Student: What are we starting from?

The target, a bacterial zinc-binding domain-containing protein: MAIYRDGLKIPTQIWEAAAMHQVVMVACNATGCRNRAVFDPHGLWGVFWKRGWDDSFGAAARRFYCRPCSSAAQRRVKRASMTALPVAAPVTHRLPAPDERAWKRFLERHRG

The starting antibody Fv: VH: QVQLVQSGAEVKKPGSSVKVSCKASGGSFSNRFYSDSWVRQAPGQGLEWMGGILYVLDLTNYAQKFQGRVTITADESTSTAYMELSSLRSEDTAVYYCARALRHYVFFVWGQGTTVTVSS VL: DIQMTQSPSSVSTSVGDRVTITCRASQDIKTLLAWYQQKPGKAPKLLIYDASSLYSGVPSRFSGSGSGTDFTLTISTLQPEDFATYYCQQSRTLPLTFGGGTKVDIK

In silico complex, binder last:
Amino acid sequence: MAIYRDGLKIPTQIWEAAAMHQVVMVACNATGCRNRAVFDPHGLWGVFWKRGWDDSFGAAARRFYCRPCSSAAQRRVKRASMTALPVAAPVTHRLPAPDERAWKRFLERHRG
Amino acid sequence: QVQLVQSGAEVKKPGSSVKVSCKASGGSFSNRFYSDSWVRQAPGQGLEWMGGILYVLDLTNYAQKFQGRVTITADESTSTAYMELSSLRSEDTAVYYCARALRHYVFFVWGQGTTVTVSS
Amino acid sequence: DIQMTQSPSSVSTSVGDRVTITCRASQDIKTLLAWYQQKPGKAPKLLIYDASSLYSGVPSRFSGSGSGTDFTLTISTLQPEDFATYYCQQSRTLPLTFGGGTKVDIK
């Protein structure tokens, strides 16, 4: 089911962000933290798909921990959130490209 | 229901500067996934993107044509964005719009426009 | 920079007619294309985003199609309130660029 914000359809899963040609930001929400990572969603989708992980933004965010906050607290701090950003936002973290045939087959199955 | 309300019309001399404001209501800067852009339209002409700010990254981009003359800023406490254009020329006479985007620079709401007239 | 070329630059037409407006990008913009309507003295309004997605509250007589470099806005049955100028806009790369506009006038 489509999710809308301000009258616009928005992605809520990594594959949707890739199909809509957006980038994905993972942000730490710990108080006072400004740690952010911006990904091309295709590589991120590939990682999640190979692992069979739920790629919804809520579930996906729980796979991340914040290195600065974790170092300061001397334990893993997992306060991440995930959201889509415009394609012009600079990518800060690069992952290997996914298997392009797998991506295209996935997209055909999920778009109809 | 996001609404963008802009400051009033301005008449300026060549070589001066203008600063136009754009106040957001109904959607706050605390929703940092917005971007606000400035788009101008000279009389009888089309639309021209000048630049914009993506709040979540504190990232400002300018069209190369305006680089060095335009400054885009925001005051989160007042939910107001600003565009300042310096070294004004007669060809800068236009209506200046602010426009808000959520995704892929899709401008889903626009301010009413601010007429800036540059004349001797 | 990506140039956006609209055609026609104007069209004279009647209420009830089907109107087709085209927009061509100078390079591949995927589906990152929006359509706006502008009436004299007013700000533009969003009609279509992502090439074919209808914005909330826009009448279903408006539709968009295309991908890559060639895009079309269609008004299936023109209404009196649809006389306006229409612009396409790409969002694949900065600077954001608009087409030159298509004025739809009463015949």

Tutor: VH CDR-H3 and VL CDR-L2 meet the target's R5 to I10 stretch, with VH Y34 hydrogen-bonding to its D6. CDR-H3 and CDR-L1 meet the target's M20 to Q22, while CDR-H2 and CDR-L3 lie along its L85 to P90. Numbering is sequential within each chain. All structures and outcomes here are computed predictions, with nothing measured in a lab. Each step is compared with the parent, the best design so far.

Student: What do VL L32A and Y55F do?

Tutor: The design ranks lower. The small alanine loses leucine's contact with target H21. Phenylalanine still rests on target G7 and L8 but lacks the hydroxyl that bonded to the D6 backbone. Either loss could matter.

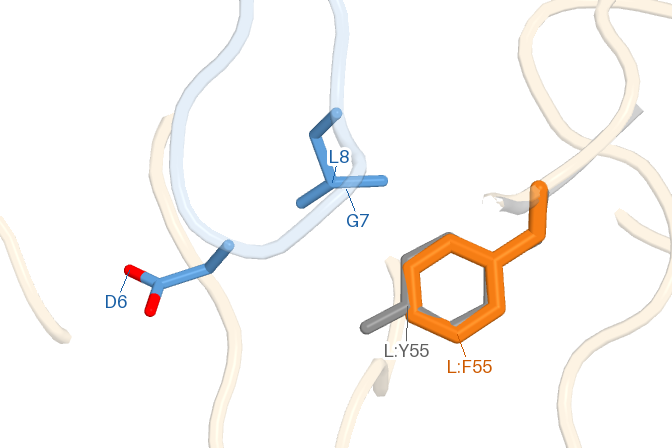
VL Y55F beside target D6, G7 and L8, with the old side chain gray, the new one orange and the target blue. Each close-up shows one of several predicted models, with close polar atoms joined by dashes; the text follows the consensus of the predictions, so the two can differ.

Student: And VH L102R with H104Q?

Tutor: The modelled interaction gets stronger, making this the parent. Arginine trades contact with target L8 for a salt bridge to D6. Glutamine stays against target Q22 but gives up histidine's hydrogen bonds. The charge pairing may help, though neither change is tested alone.

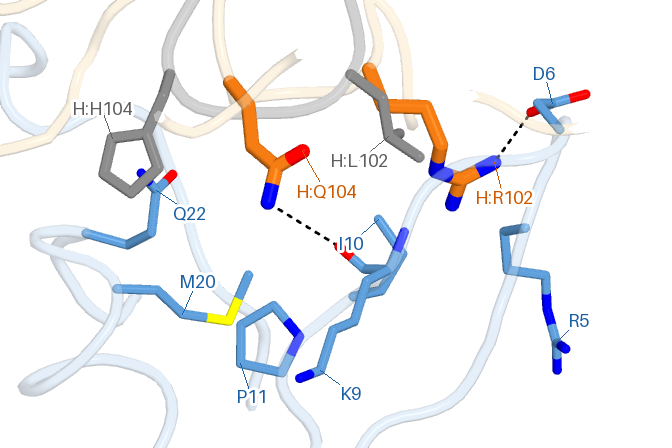
VH L102R and H104Q near target R5, D6, M20 and Q22.

Student: What about VH L57H, L59I and R103K?

Tutor: They are predicted to be very harmful. Histidine gains a hydrogen bond to target R36, and lysine keeps arginine's bond to T83. But isoleucine leaves target P90 and VL L94 leaves A88, suggesting that this nonpolar stretch fits less well.

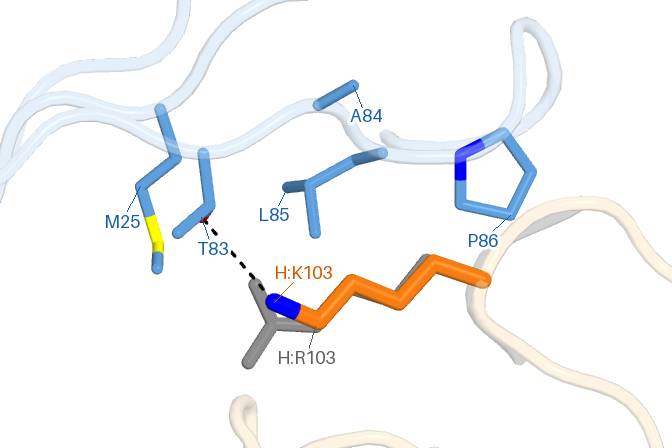
VH R103K near target T83, A84 and L85.

Student: Suppose we make VH L57V and VL Y55V?

Tutor: That ranks far lower. The short valines only graze target L85 and G7, where the larger residues sat firmly. Target D6 also loses its hydrogen bonds from VL 55 and VH Y34. Reach probably matters at one or both positions.

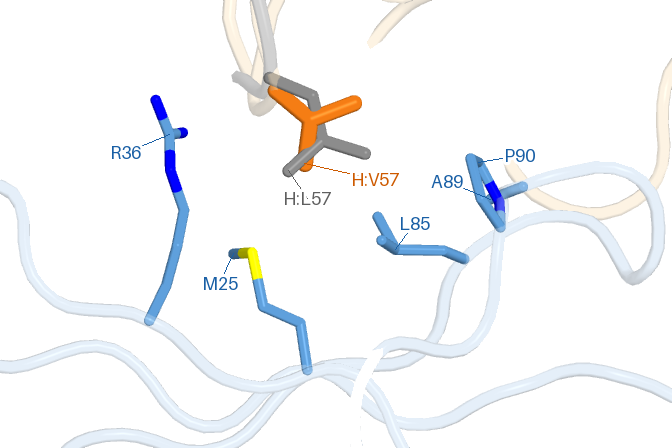
VH L57V near target M25, R36 and L85.

Student: And VH L57V with VH R103G and VL L32Y?

Tutor: The modelled interaction gets much weaker. Valine again only brushes target L85, and glycine has no side chain to bond to T83. Tyrosine keeps target H21 but loses V87. New contacts elsewhere apparently don't compensate.

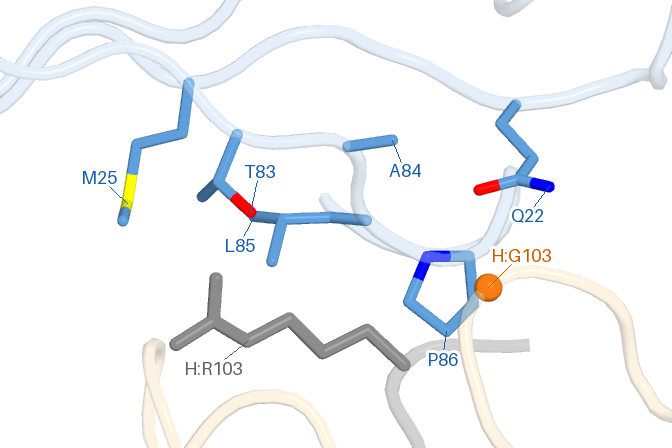
VH R103G near target Q22, T83 and A84.

Student: How do VH R102K and VL S91N fare?

Tutor: They rank far lower. Lysine retains the salt bridge to target D6, although both it and VH Y34 pack less against that residue. Asparagine, like serine, scarcely reaches target V87. These small differences don't explain such a large drop.

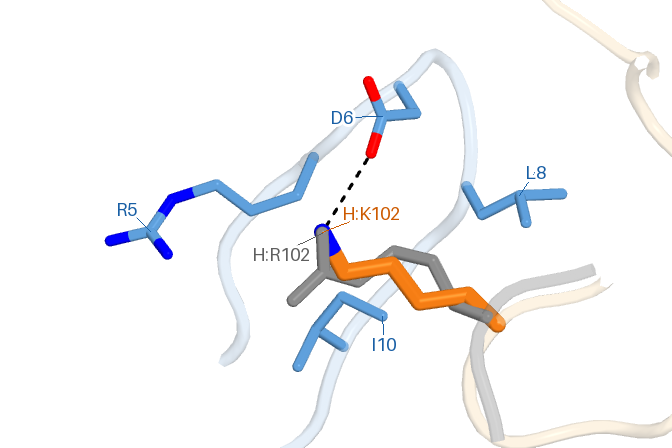
VH R102K beside target R5 and D6.

Student: What happens with VH R103T and Q104I?

Tutor: They are predicted to be harmless, and the parent stays. Threonine touches target I10 instead of T83 and A84, while isoleucine rests on Q22 as glutamine did. The T83 hydrogen bond seems dispensable.

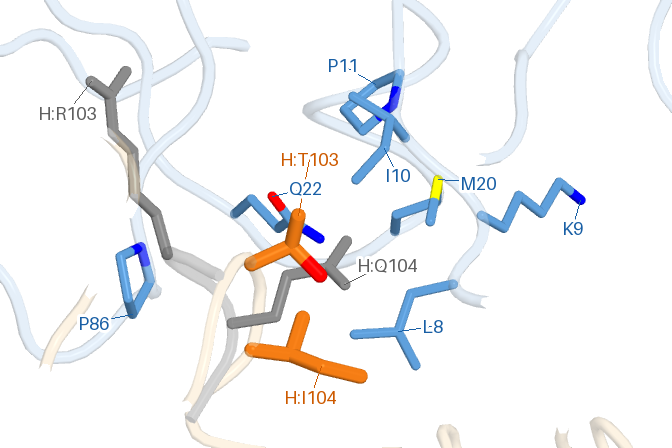
VH R103T and Q104I near target I10 and Q22.

Student: How about VH L57F and VL K30Y?

Tutor: The modelled interaction weakens. Phenylalanine lies against target M25 instead of L85, while tyrosine keeps lysine's contact with H21. The lost leucine pairing is the likelier cause.

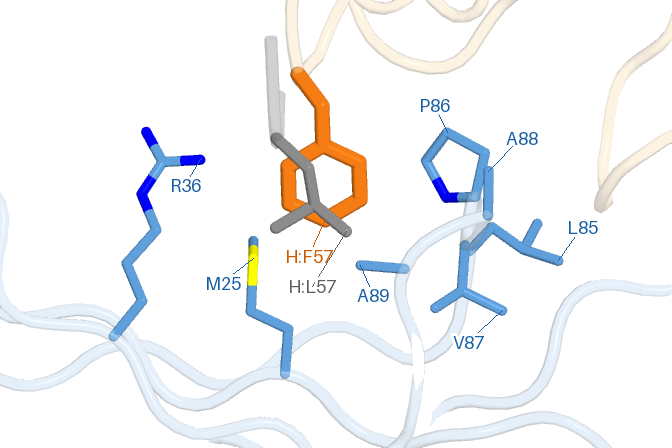
VH L57F near target M25 and L85.

Student: And VH L59I with VL L94F?

Tutor: The pair ranks lower. Isoleucine still meets target P90, and phenylalanine still meets A88. Shape may matter, but the contacts offer no clear explanation.

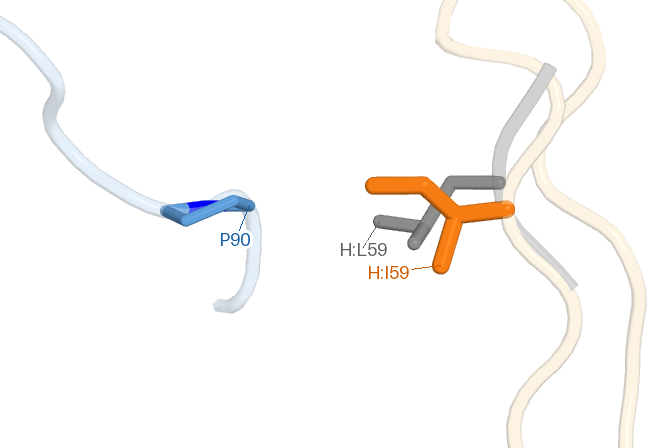
VH L59I beside target P90.

Student: What do VL L32M and Y55N do?

Tutor: They are predicted to be very harmful. The parent's leucine covers target H21 and V87, and its tyrosine covers G7 and L8. The variant has no reliable placement on the target, so its contacts can't be read.

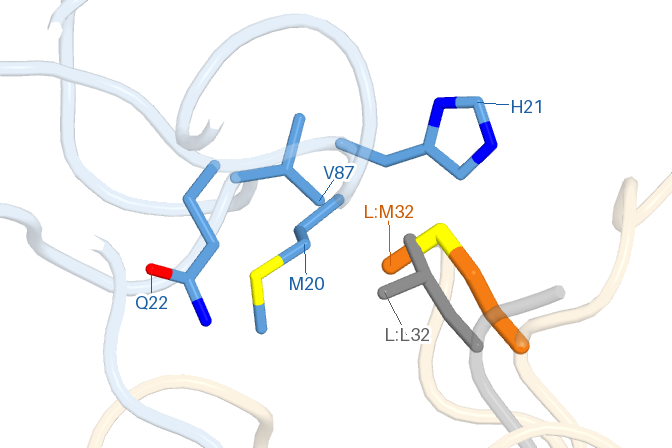
VL L32M with target H21, Q22 and V87.

Student: What about VH R102E with VL Y55F?

Tutor: The ranking is essentially unchanged, so we keep the parent. Glutamate puts a negative charge beside target D6, and phenylalanine drops the bond to its backbone while still covering G7 and L8. Apparently neither the salt bridge nor the hydroxyl is essential, which casts suspicion on VL L32A in the first step.

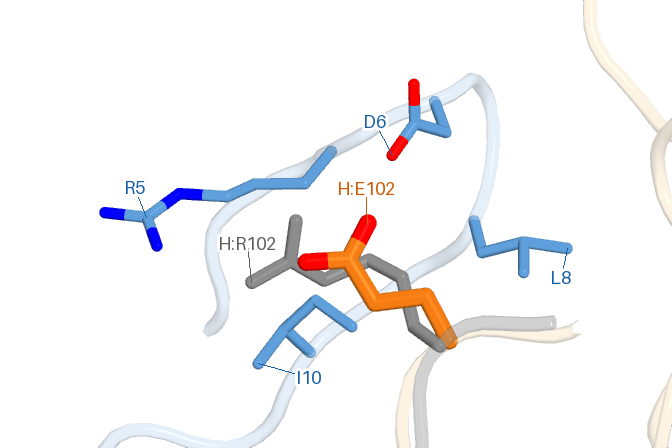
VH R102E beside target R5 and D6.

Student: And VH F33N, VH R103Q and VL K30Y?

Tutor: This ranks higher and becomes the parent. Glutamine leaves target T83, hydrogen-bonds to the K9 backbone and nestles against I10, P11, Q22 and A84, with its own backbone bonding to Q22. VH 33 has little contact before or after, and tyrosine stays on target H21. Glutamine's fit is a plausible cause, though it isn't isolated.

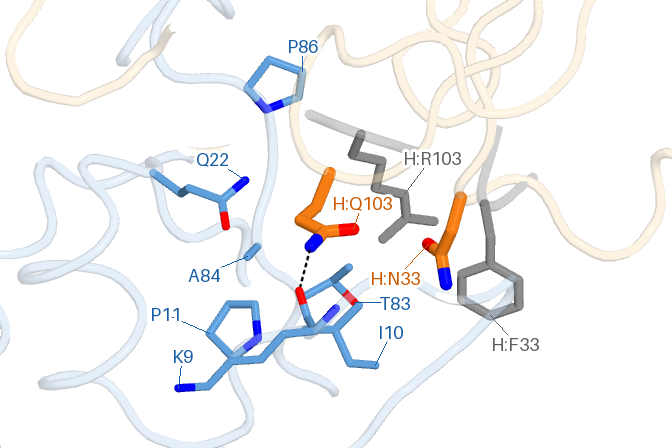
VH R103Q and F33N near target K9, I10, Q22 and T83.

Student: What comes of VL T31N and S91Y?

Tutor: The modelled interaction gets stronger, and both carry forward. Like the old residues, they only skim target H21 and V87. However, VH Q104 now hydrogen-bonds to the backbones of both, so the benefit may come indirectly, through positioning CDR-H3.

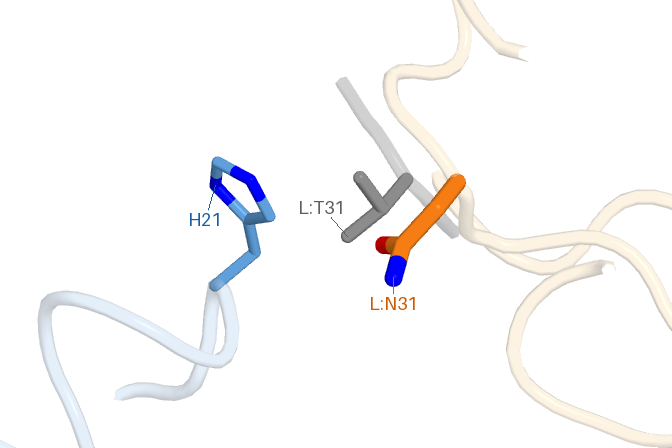
VL T31N beside target H21.

Student: How about VH Y34H and F108Y?

Tutor: They are predicted to be harmless, leaving the parent in place. Histidine loses the hydrogen bond to target D6, but the new tyrosine supplies one while still covering L8. One donor may substitute for the other.

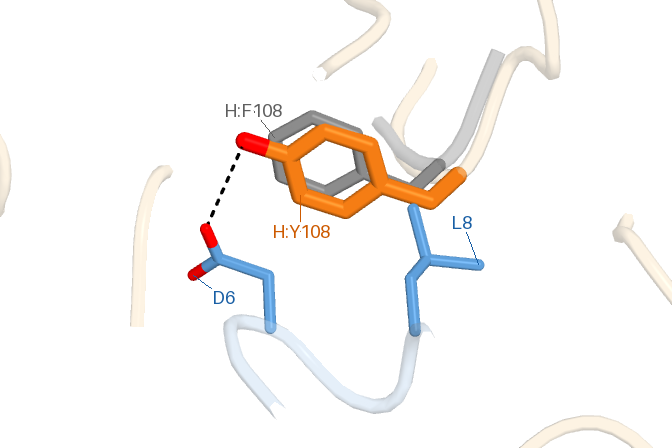
VH F108Y beside target D6 and L8.

Student: And VL Y49F, Y55S and L94K?

Tutor: Together they rank lower. Phenylalanine loses the bond to the target's K9 backbone, and serine gives up L8 and the D6 backbone. VH Y34 also lets go of D6, while lysine still touches target A88. The thinner hold on D6 to K9 probably accounts for it.

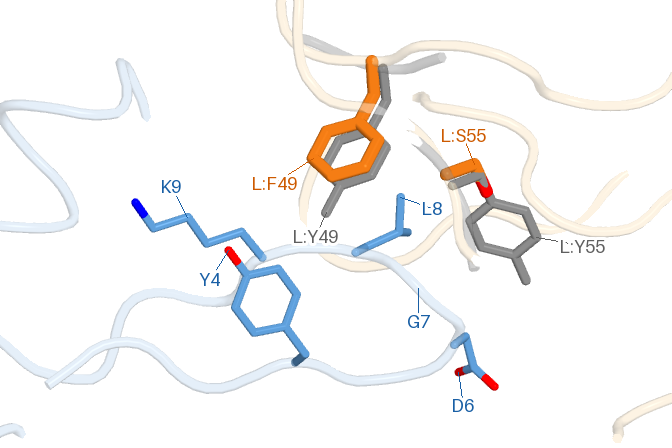
VL Y49F and Y55S along target D6 to K9.

Student: What do VH Q103Y, Q104F and Y105M do?

Tutor: The modelled interaction gets far weaker. Tyrosine shifts toward target A84 to P86, phenylalanine finds no lasting contact, and methionine keeps P86 but loses A88. The glutamines' bonds to the target backbone at K9, H21 and V87 all vanish, suggesting that these bulky rings fit poorly together.

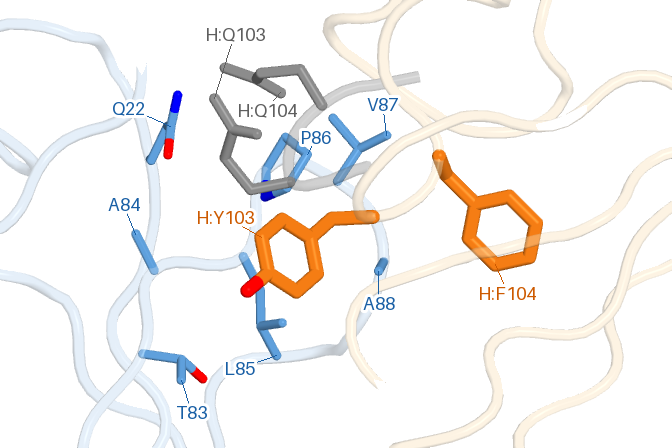
VH Q103Y and Q104F near target Q22 and A84 to V87.

Student: And VH L54I with VL N31T and T93V?

Tutor: That is predicted to be harmful. Isoleucine adds target A88 and A89 to its P86 contact, while the VL positions lose their faint contacts. VH L59 leaves target P90, and VH Q104 trades its H21 and V87 backbone bonds for one to M20, which may outweigh the added packing.

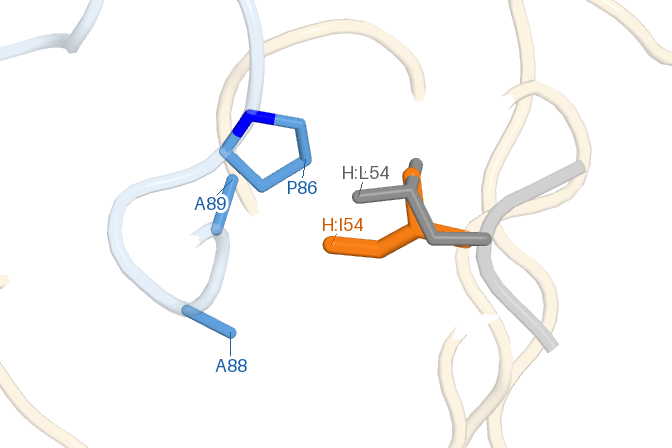
VH L54I beside target P86, A88 and A89.

Student: Which design is best overall?

Tutor: The one carrying VH F33N, L102R, R103Q and H104Q with VL K30Y, T31N and S91Y. It ranks far higher than the start, with a confidently predicted interface.

Its sequence: VH: QVQLVQSGAEVKKPGSSVKVSCKASGGSFSNRNYSDSWVRQAPGQGLEWMGGILYVLDLTNYAQKFQGRVTITADESTSTAYMELSSLRSEDTAVYYCARARQQYVFFVWGQGTTVTVSS VL: DIQMTQSPSSVSTSVGDRVTITCRASQDIYNLLAWYQQKPGKAPKLLIYDASSLYSGVPSRFSGSGSGTDFTLTISTLQPEDFATYYCQQYRTLPLTFGGGTKVDIK

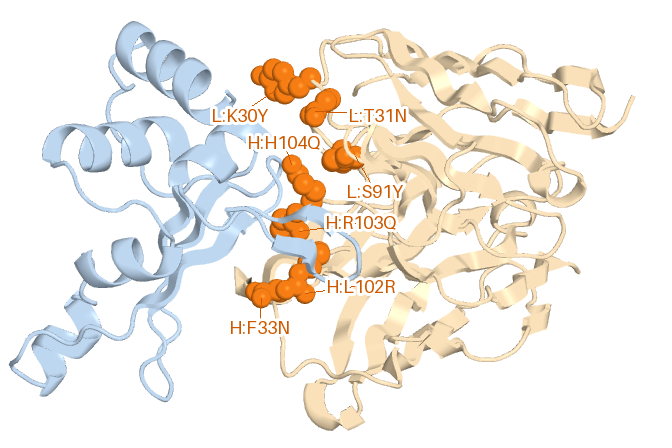
The final complex, with the target pale blue, the binder pale orange and side chains that differ from the start as orange spheres.

Student: So what does this target want from a binder?

Tutor: Along target D6 to K9, the predictions favor aromatic rings at VL 49, VL 55 and VH 108, plus a hydrogen-bond donor for D6 such as VH Y34. VH R102 pairs with D6, though its charge seems optional.

In the middle, they favor glutamines at VH 103 and 104, reaching the target backbone at K9, H21 and V87. VL Y30 and L32 cover target H21, with VL N31 and Y91 possibly supporting the arrangement.

Along target L85 to P90, they favor leucines at VH 54, 57 and 59 and VL 94, alongside VH Y105. Since changes always come in groups, the cautions are inferences: avoid replacing those leucines or VL L32, putting small residues at VL 55, or placing rings at both VH 103 and 104.